The target was a COMM domain-containing protein from Phasmatodea: MPNKSLESISNALTSEQVFLEFLNRCIDEICGRKGPAYEVFKSSANWSLEEFKEFTKSIKIFFYEAVTKHWHKDELLENLDDLESSRQQLVLECLKIRKDEINVALQRDTCAISGPVLEDFDWSLKWVMGSSKLSSLREPLLTVDFHTSQGREKPTSISSETKPKINTVSLELDKQELKTLVSALQKAQDVLTSWQS

The starting nanobody, numbered sequentially along its chain, was: QVQLVESGGGLVQAGGSLRLSCAASESIRVFQYMGWFRQAPGPEREFVATISSLGDSTYYRNSVKGRFTISRDNAKNTVYLQMNNMKPEDTAVYYCAAGFSAPYDDAEYYNYWGQGTQVTVSS

Here is the predicted structure of the unmutated complex.
Amino acid sequence: MPNKSLESISNALTSEQVFLEFLNRCIDEICGRKGPAYEVFKSSANWSLEEFKEFTKSIKIFFYEAVTKHWHKDELLENLDDLESSRQQLVLECLKIRKDEINVALQRDTCAISGPVLEDFDWSLKWVMGSSKLSSLREPLLTVDFHTSQGREKPTSISSETKPKINTVSLELDKQELKTLVSALQKAQDVLTSWQS
Amino acid sequence: QVQLVESGGGLVQAGGSLRLSCAASESIRVFQYMGWFRQAPGPEREFVATISSLGDSTYYRNSVKGRFTISRDNAKNTVYLQMNNMKPEDTAVYYCAAGFSAPYDDAEYYNYWGQGTQVTVSS
Repeated sequence: MPNKSLESISNALTSEQVFLEFLNRCIDEICGRKGPAYEVFKSSANWSLEEFKEFTKSIKIFFYEAVTKHWHKDELLENLDDLESSRQQLVLECLKIRKDEINVALQRDTCAISGPVLEDFDWSLKWVMGSSKLSSLREPLLTVDFHTSQGREKPTSISSETKPKINTVSLELDKQELKTLVSALQKAQDVLTSWQS
Repeated sequence: QVQLVESGGGLVQAGGSLRLSCAASESIRVFQYMGWFRQAPGPEREFVATISSLGDSTYYRNSVKGRFTISRDNAKNTVYLQMNNMKPEDTAVYYCAAGFSAPYDDAEYYNYWGQGTQVTVSS
């Protein structure tokens, strides 16, 4: 499906140089660097601050999905269908060159900054008494508690916070939902093992 | 993935000229900056010159302004550094670098680097 935000951005940033700069700045932000500055682009695009934020977010999501879903050229061009050929090529070239940088940044976020780390999990079966007006309904539900922690404590010269905070994310799953979760995790594991180089 | 290969280094007498080339394995038009740093004996790589995306703007270290000229050929995926009126202080290993963000004179902001080419200026 064509990306309407990319089309709007391409139409507003009529200079190819300015368009390329915006793309690279959005990728910089994905990668933990300073992103695009509203003041730099507002005169070129005549955007409000809210439009700028929305377009910046949309571009970051586009590159994030293109990398994480391993889009091939055909899938990329479907998303870019409303852009003229020269703009399509700029987006494709940016992605081709910066894909590995984006991957490294996404992996680093998983491990380093604020992403929770799964430490352990617990599960239990419970019976849900029916809310049906017809009769008591018993359904077995699996409760899974994921115990997560923040991966690294920030070194400071002031604070003495010593232990990572454990957070629990609870899911309630029926049998079919559990099968789906297990299947998705197995597919993710297969993808991770295929990344070994 | 993007590989940068320098050529054109060597020995030159003071006052002489050299031309360095940096060929990239991929299209260079998407780099915000592509240019040159150098390292004399010592720990730091020193900014020399860089050219912006699409070749519109050039930037130089003050000590080389007027003597060095940077240019690019997008069809050949190559950036050039023409070094004229060379001085013994220009002796260093010259590195080609490419990056996507400002500041243009900070090596930390360059993502890809060549292997370096030795330039020696004899007095």

Every structure and binding effect described here came from computation, not measurement.

The first variant, F100R+S101R, was computed to be strongly unfavorable. In the binder's CDR3, Phe100 had rested against target Ile97 and Arg98, while Ser101 only grazed target Arg25, Asp28 and Arg33. The variant could not be placed reliably on the target. Added positive charge near several target arginines and the loss of an aromatic contact were both plausible causes.

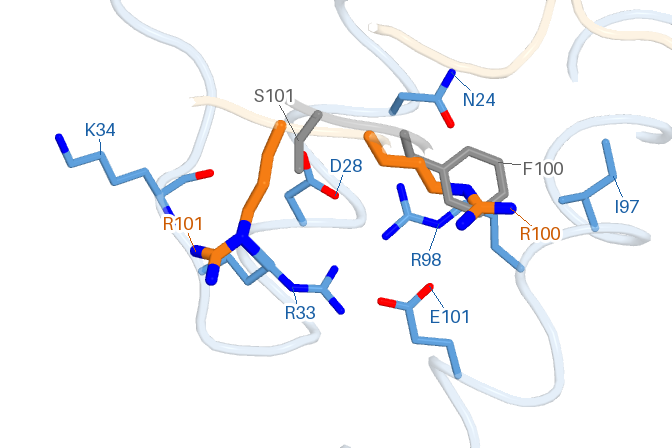
F100R+S101R near target Asp28, Arg33, Ile97 and Arg98, with old side chains in gray, new ones in orange and target residues in blue. Only one of the repeated predictions is pictured each time, with dashes for its possible hydrogen bonds; the text counts only contacts that most of the models share.

With S27G+F31H, computed binding went down sharply. Both CDR1 residues had been peripheral, Ser27 brushing target Glu93 and Ile97, and Phe31 brushing Ile97. No dependable complex emerged. Such light contacts did not explain the loss, although a flexible glycine or a more polar ring might have unsettled the loop.

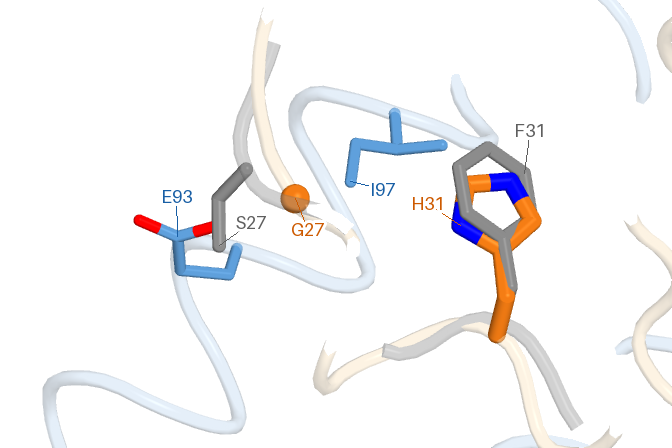
S27G+F31H beside target Glu93 and Ile97.

Q32L+A102G outperformed the starting design in silico and became the incumbent. In CDR1, Gln32 had hardly reached target Glu21, whereas leucine lay against both Gln17 and Glu21, probably using the nonpolar stems of these polar side chains. In CDR3, Gly102 replaced alanine's faint contact with target Arg25 with a backbone hydrogen bond. Binder Phe100 also gained a backbone hydrogen bond to target Asn24, while binder Arg29 and Val30 lost their packing with target Leu90 and Leu20, respectively. Neither substitution could be credited alone.

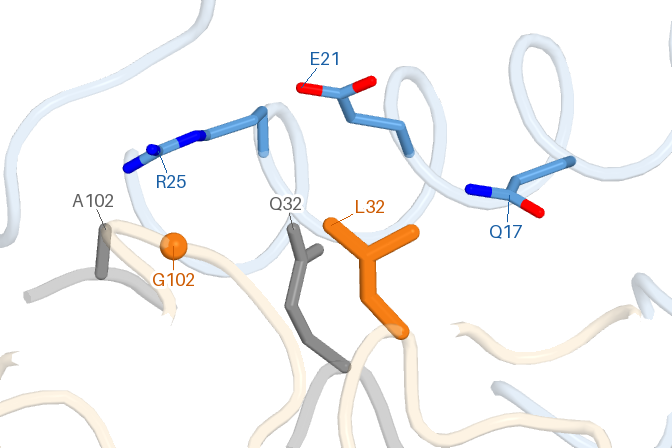
Q32L+A102G with target Gln17, Glu21 and Arg25.

For S52P+A107P, predicted binding was improved, and both prolines were carried forward. In CDR2, Ser52 had hydrogen-bonded to target Gln17. Proline only skimmed that residue, but nearby binder Leu54 gained a backbone hydrogen bond to it. Position 107 in CDR3 had no lasting target contact before or after. Because proline restricts the backbone, either substitution may have helped hold its loop in a suitable shape.

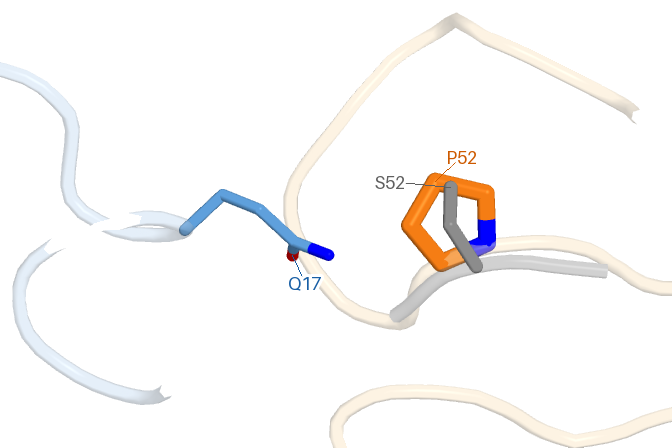
S52P next to target Gln17.

L32V+G55L was expected to be a much weaker binder than the incumbent. Val32 still touched target Glu21, added Leu20 and traded leucine's packing with Gln17 for a backbone hydrogen bond. In CDR2, Leu55 pressed against Gln17, which glycine had scarcely reached. However, binder Val30 and Phe100 both lost their backbone hydrogen bonds to target Asn24. The new local contacts may have come at the cost of the wider fit.

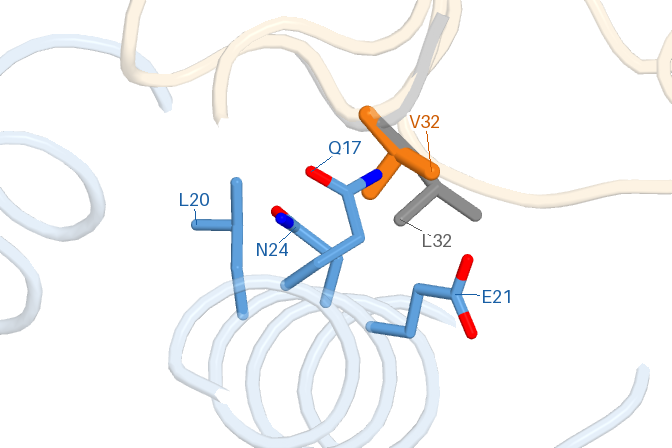
L32V among target Gln17, Leu20, Glu21 and Asn24.

S27N+L54R underperformed badly in silico, and its position on the target was uncertain. Binder Ser27 had made only glancing contacts with target Glu93 and Ile97. Binder Leu54, by contrast, had nestled among target Glu16, Gln17, Leu20 and Leu90, with its backbone bonded to Gln17. A long, charged arginine probably suited this partly hydrophobic patch poorly, though Asn27 could also have contributed.

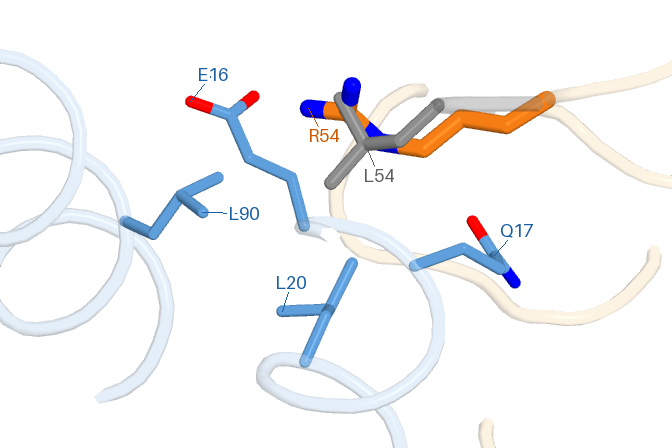
L54R facing target Glu16, Gln17, Leu20 and Leu90.

The single substitution Y109W was computed to be favorable and joined the incumbent. In CDR3, Tyr109 had just brushed target Arg25 and Lys34. Tryptophan lay against both and against Arg33, and binder Glu108 gained a backbone hydrogen bond to Arg33. The broader indole ring likely offered a better surface for these long, basic side chains, which can interact with aromatic rings through both their carbon stems and their charged ends.

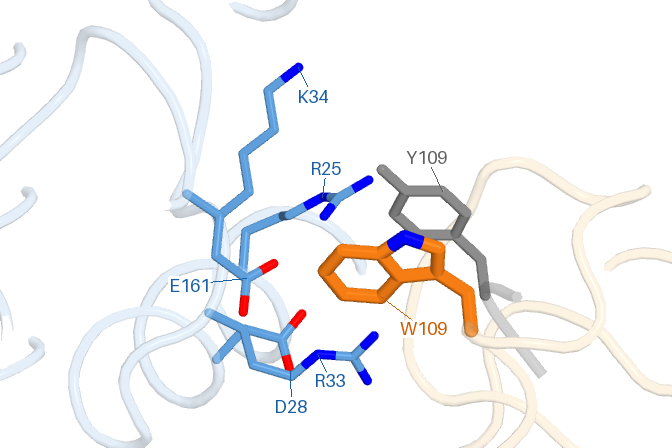
Y109W with target Arg25, Arg33 and Lys34.

With Y104P, predicted binding was reduced. Neither tyrosine nor proline at this CDR3 position held a persistent contact with the target, so the contacts gave no explanation. Proline may have imposed an unsuitable bend, or the tyrosine ring may have supported the loop from within the binder.

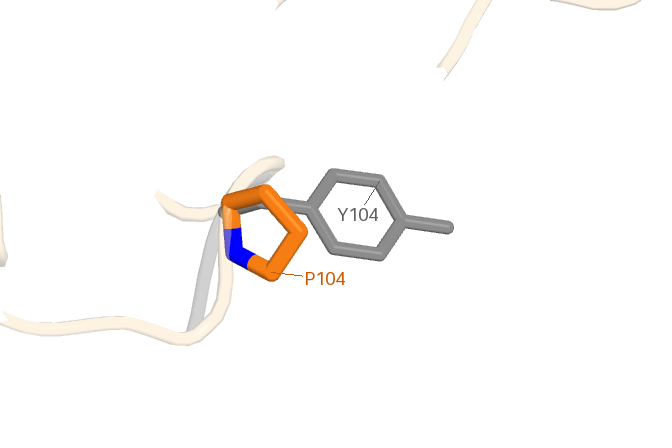
Y104P, with no target residue close enough to be drawn.

G99I left predicted binding essentially unchanged and was not kept. Position 99, at the start of CDR3, made no sustained target contact as either residue. Elsewhere, the backbone hydrogen bonds from binder Gly102 to target Arg25 and from binder Glu108 to target Arg33 disappeared, as did the packing of binder Trp109 with Arg33. These contacts were apparently dispensable, or their loss was offset in some unseen way.

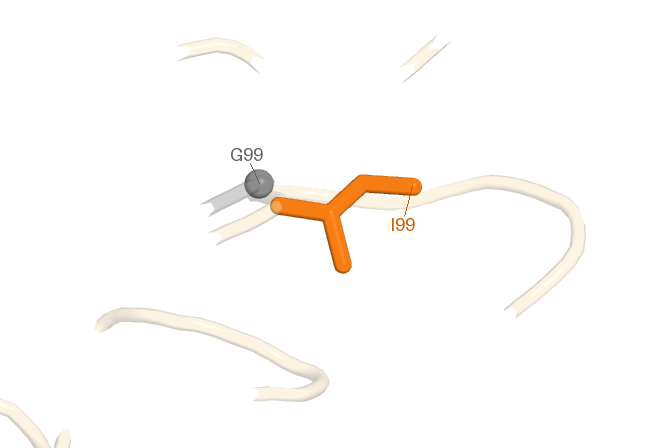
G99I, with no target residue within drawing range.

L54R+S101N drove computed binding far down and yielded no trustworthy complex. Arginine again displaced the CDR2 leucine that had covered target Glu16, Gln17, Leu20 and Leu90. In the incumbent, binder Ser101 sat against target Arg25 and hydrogen-bonded to Asp28, an arrangement that the larger asparagine might have disturbed. The repeated result cast suspicion on Arg54, but it had not been tested alone.

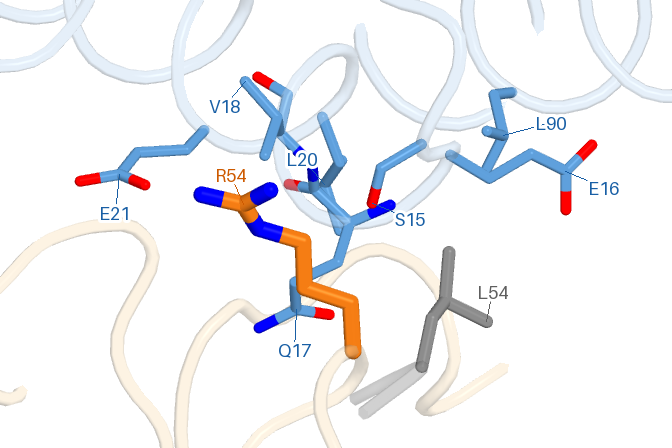
L54R near target Glu16, Gln17, Leu20 and Leu90, with the variant overlaid on the earlier design's pose.

D56S+W109Y was computed to be highly unfavorable. Position 56 in CDR2 had no stable target contact as aspartate or serine. At binder position 109, tyrosine only grazed target Arg25, Arg33 and Lys34, where tryptophan had fitted closely. This agreed with the earlier gain from tryptophan, although an indirect effect of Ser56 could not be excluded.

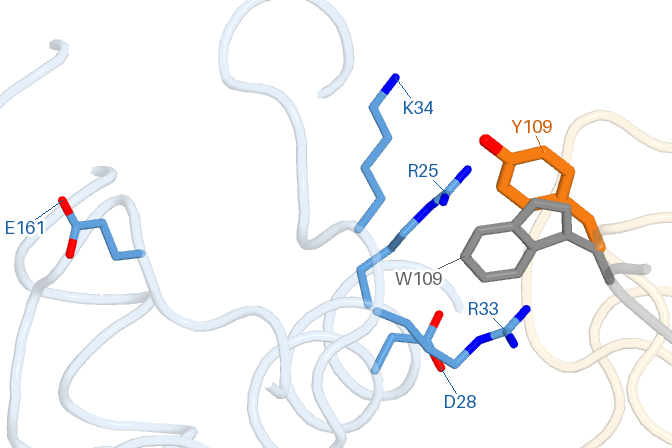
W109Y beside target Arg25, Arg33 and Lys34.

On its own, L32Y greatly underperformed the incumbent in silico. Binder Leu32 had fitted against target Gln17 and Glu21, but with tyrosine no credible binding arrangement was found. The rigid ring was probably too bulky for the space against this target helix.

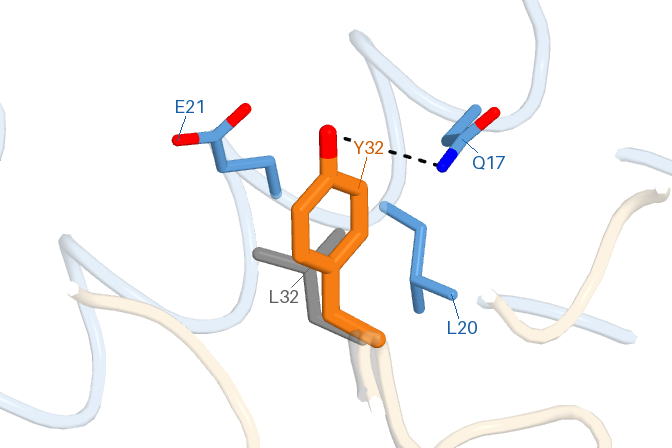
L32Y at target Gln17, Leu20 and Glu21.

For E26W+F100T, predicted binding was severely reduced, and the complex could not be modelled with assurance. In CDR1, Glu26 had formed a salt bridge with target Lys96, which neutral tryptophan could not reproduce. Binder Phe100 had spanned target Asn24, Ile97 and Arg98, with a backbone hydrogen bond to Asn24, and small, polar threonine would cover much less of that surface. Either loss could have been responsible.

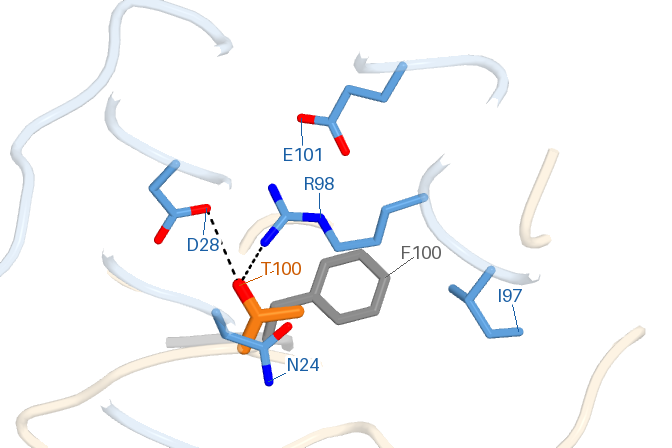
F100T near target Asn24, Ile97 and Arg98.

L54Q+P103G was expected to be a far weaker binder, with no well-defined placement. Glutamine put a polar amide where binder Leu54 had met target Glu16, Gln17, Leu20 and Leu90. Binder Pro103 had only skimmed target Arg25, but glycine might have loosened CDR3. The result fitted a preference for a nonpolar residue at position 54 without proving it.

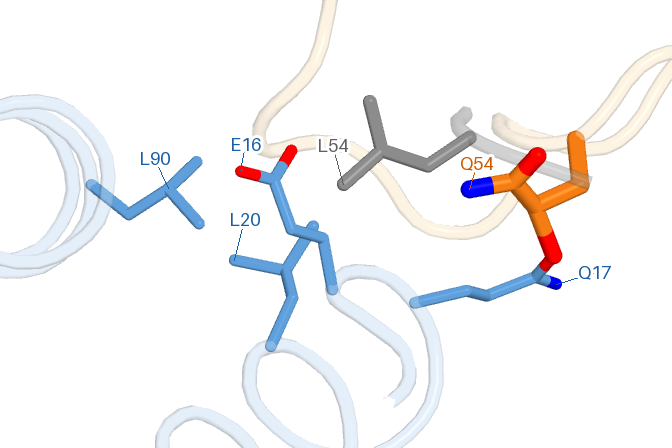
L54Q among target Glu16, Gln17, Leu20 and Leu90.

With L32W, computed binding fell steeply. Tryptophan replaced the binder leucine lying against target Gln17 and Glu21, and the model again failed to settle on a convincing complex. Taken with the tyrosine result, this suggested a size limit. The ring that had helped at position 109 seemed too large here.

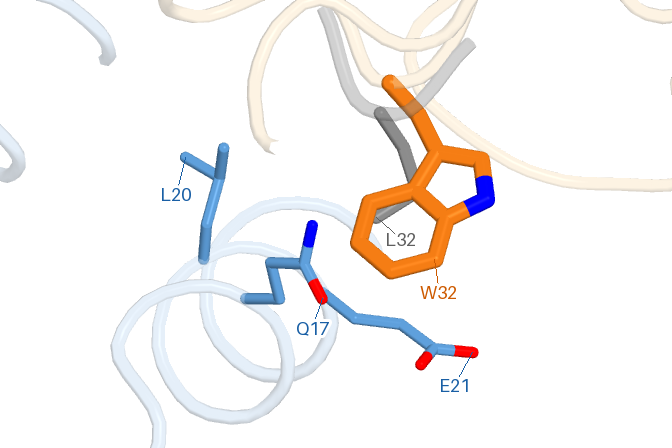
L32W against target Gln17, Leu20 and Glu21.

L32Q+W109Y, which restored two starting residues, underperformed by a wide margin in silico. Binder Gln32 kept contact with target Glu21 but no longer lay against Gln17, and binder Leu54 lost its backbone hydrogen bond to Gln17. Binder Tyr109 retained only a faint touch on target Arg25, giving up tryptophan's contacts with Arg33 and Lys34. Both sites lost packing, so the decline could not be assigned to one.

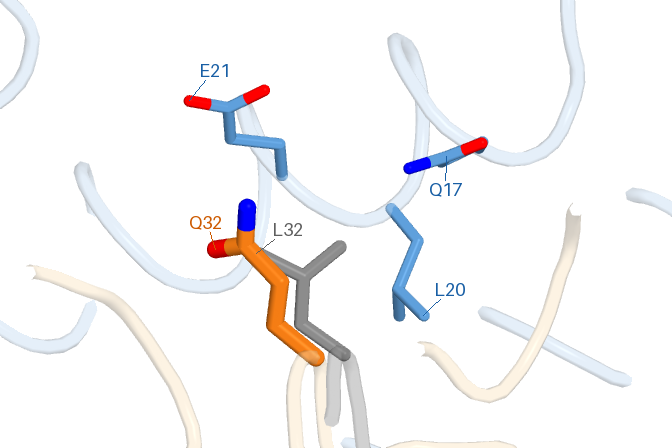
L32Q with target Gln17, Leu20 and Glu21.

The best design overall carried Q32L+S52P+A102G+A107P+Y109W. It was expected to be a much stronger binder than the starting nanobody, and its interface was modelled with confidence.

Its sequence was: QVQLVESGGGLVQAGGSLRLSCAASESIRVFLYMGWFRQAPGPEREFVATIPSLGDSTYYRNSVKGRFTISRDNAKNTVYLQMNNMKPEDTAVYYCAAGFSGPYDDPEWYNYWGQGTQVTVSS

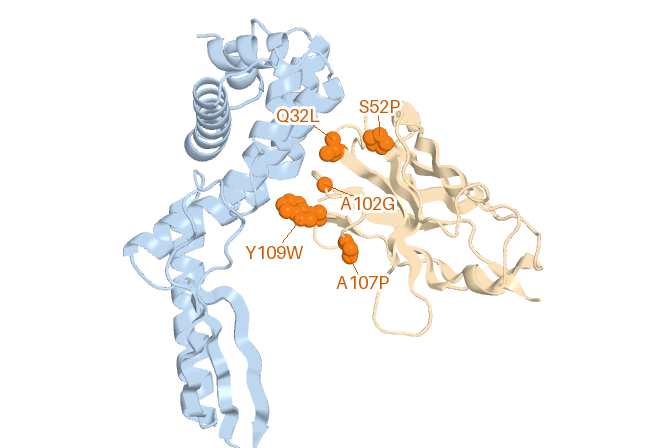
The whole final complex, with the target in pale blue, the binder in pale orange and side chains that differ from the start as orange spheres.

Overall, the predictions favored nonpolar binder side chains sized to each patch of the target. These were leucine at position 32 against target Gln17 and Glu21, leucine at 54 against Glu16, Gln17, Leu20 and Leu90, and phenylalanine at 100 against Asn24, Ile97 and Arg98. Binder Val30, never varied, covered target Glu93, Cys94 and Ile97. The clearest isolated gain was a large aromatic, binder Trp109, against target Arg25, Arg33 and Lys34.

Polar contacts completed the modelled interface. Binder Glu26 and Arg29 formed salt bridges with target Lys96 and Glu93, respectively, and the small binder residues Ser27 and Ser101 hydrogen-bonded to target Glu93 and Asp28. The backbones of binder Val30 and Phe100 bonded to target Asn24, and that of binder Leu54 to target Gln17. The predictions also favored Gly102, Pro52 and Pro107 in the binder, though each arrived with a second substitution.

What the predictions most clearly disfavored in the binder was a bulky aromatic at position 32, along with a smaller penalty for proline at 104. On the less direct evidence of paired substitutions, they also argued against valine or glutamine at 32, charged or polar replacements for Leu54 and Phe100, giving up the Glu26 salt bridge, and shrinking Trp109 to tyrosine.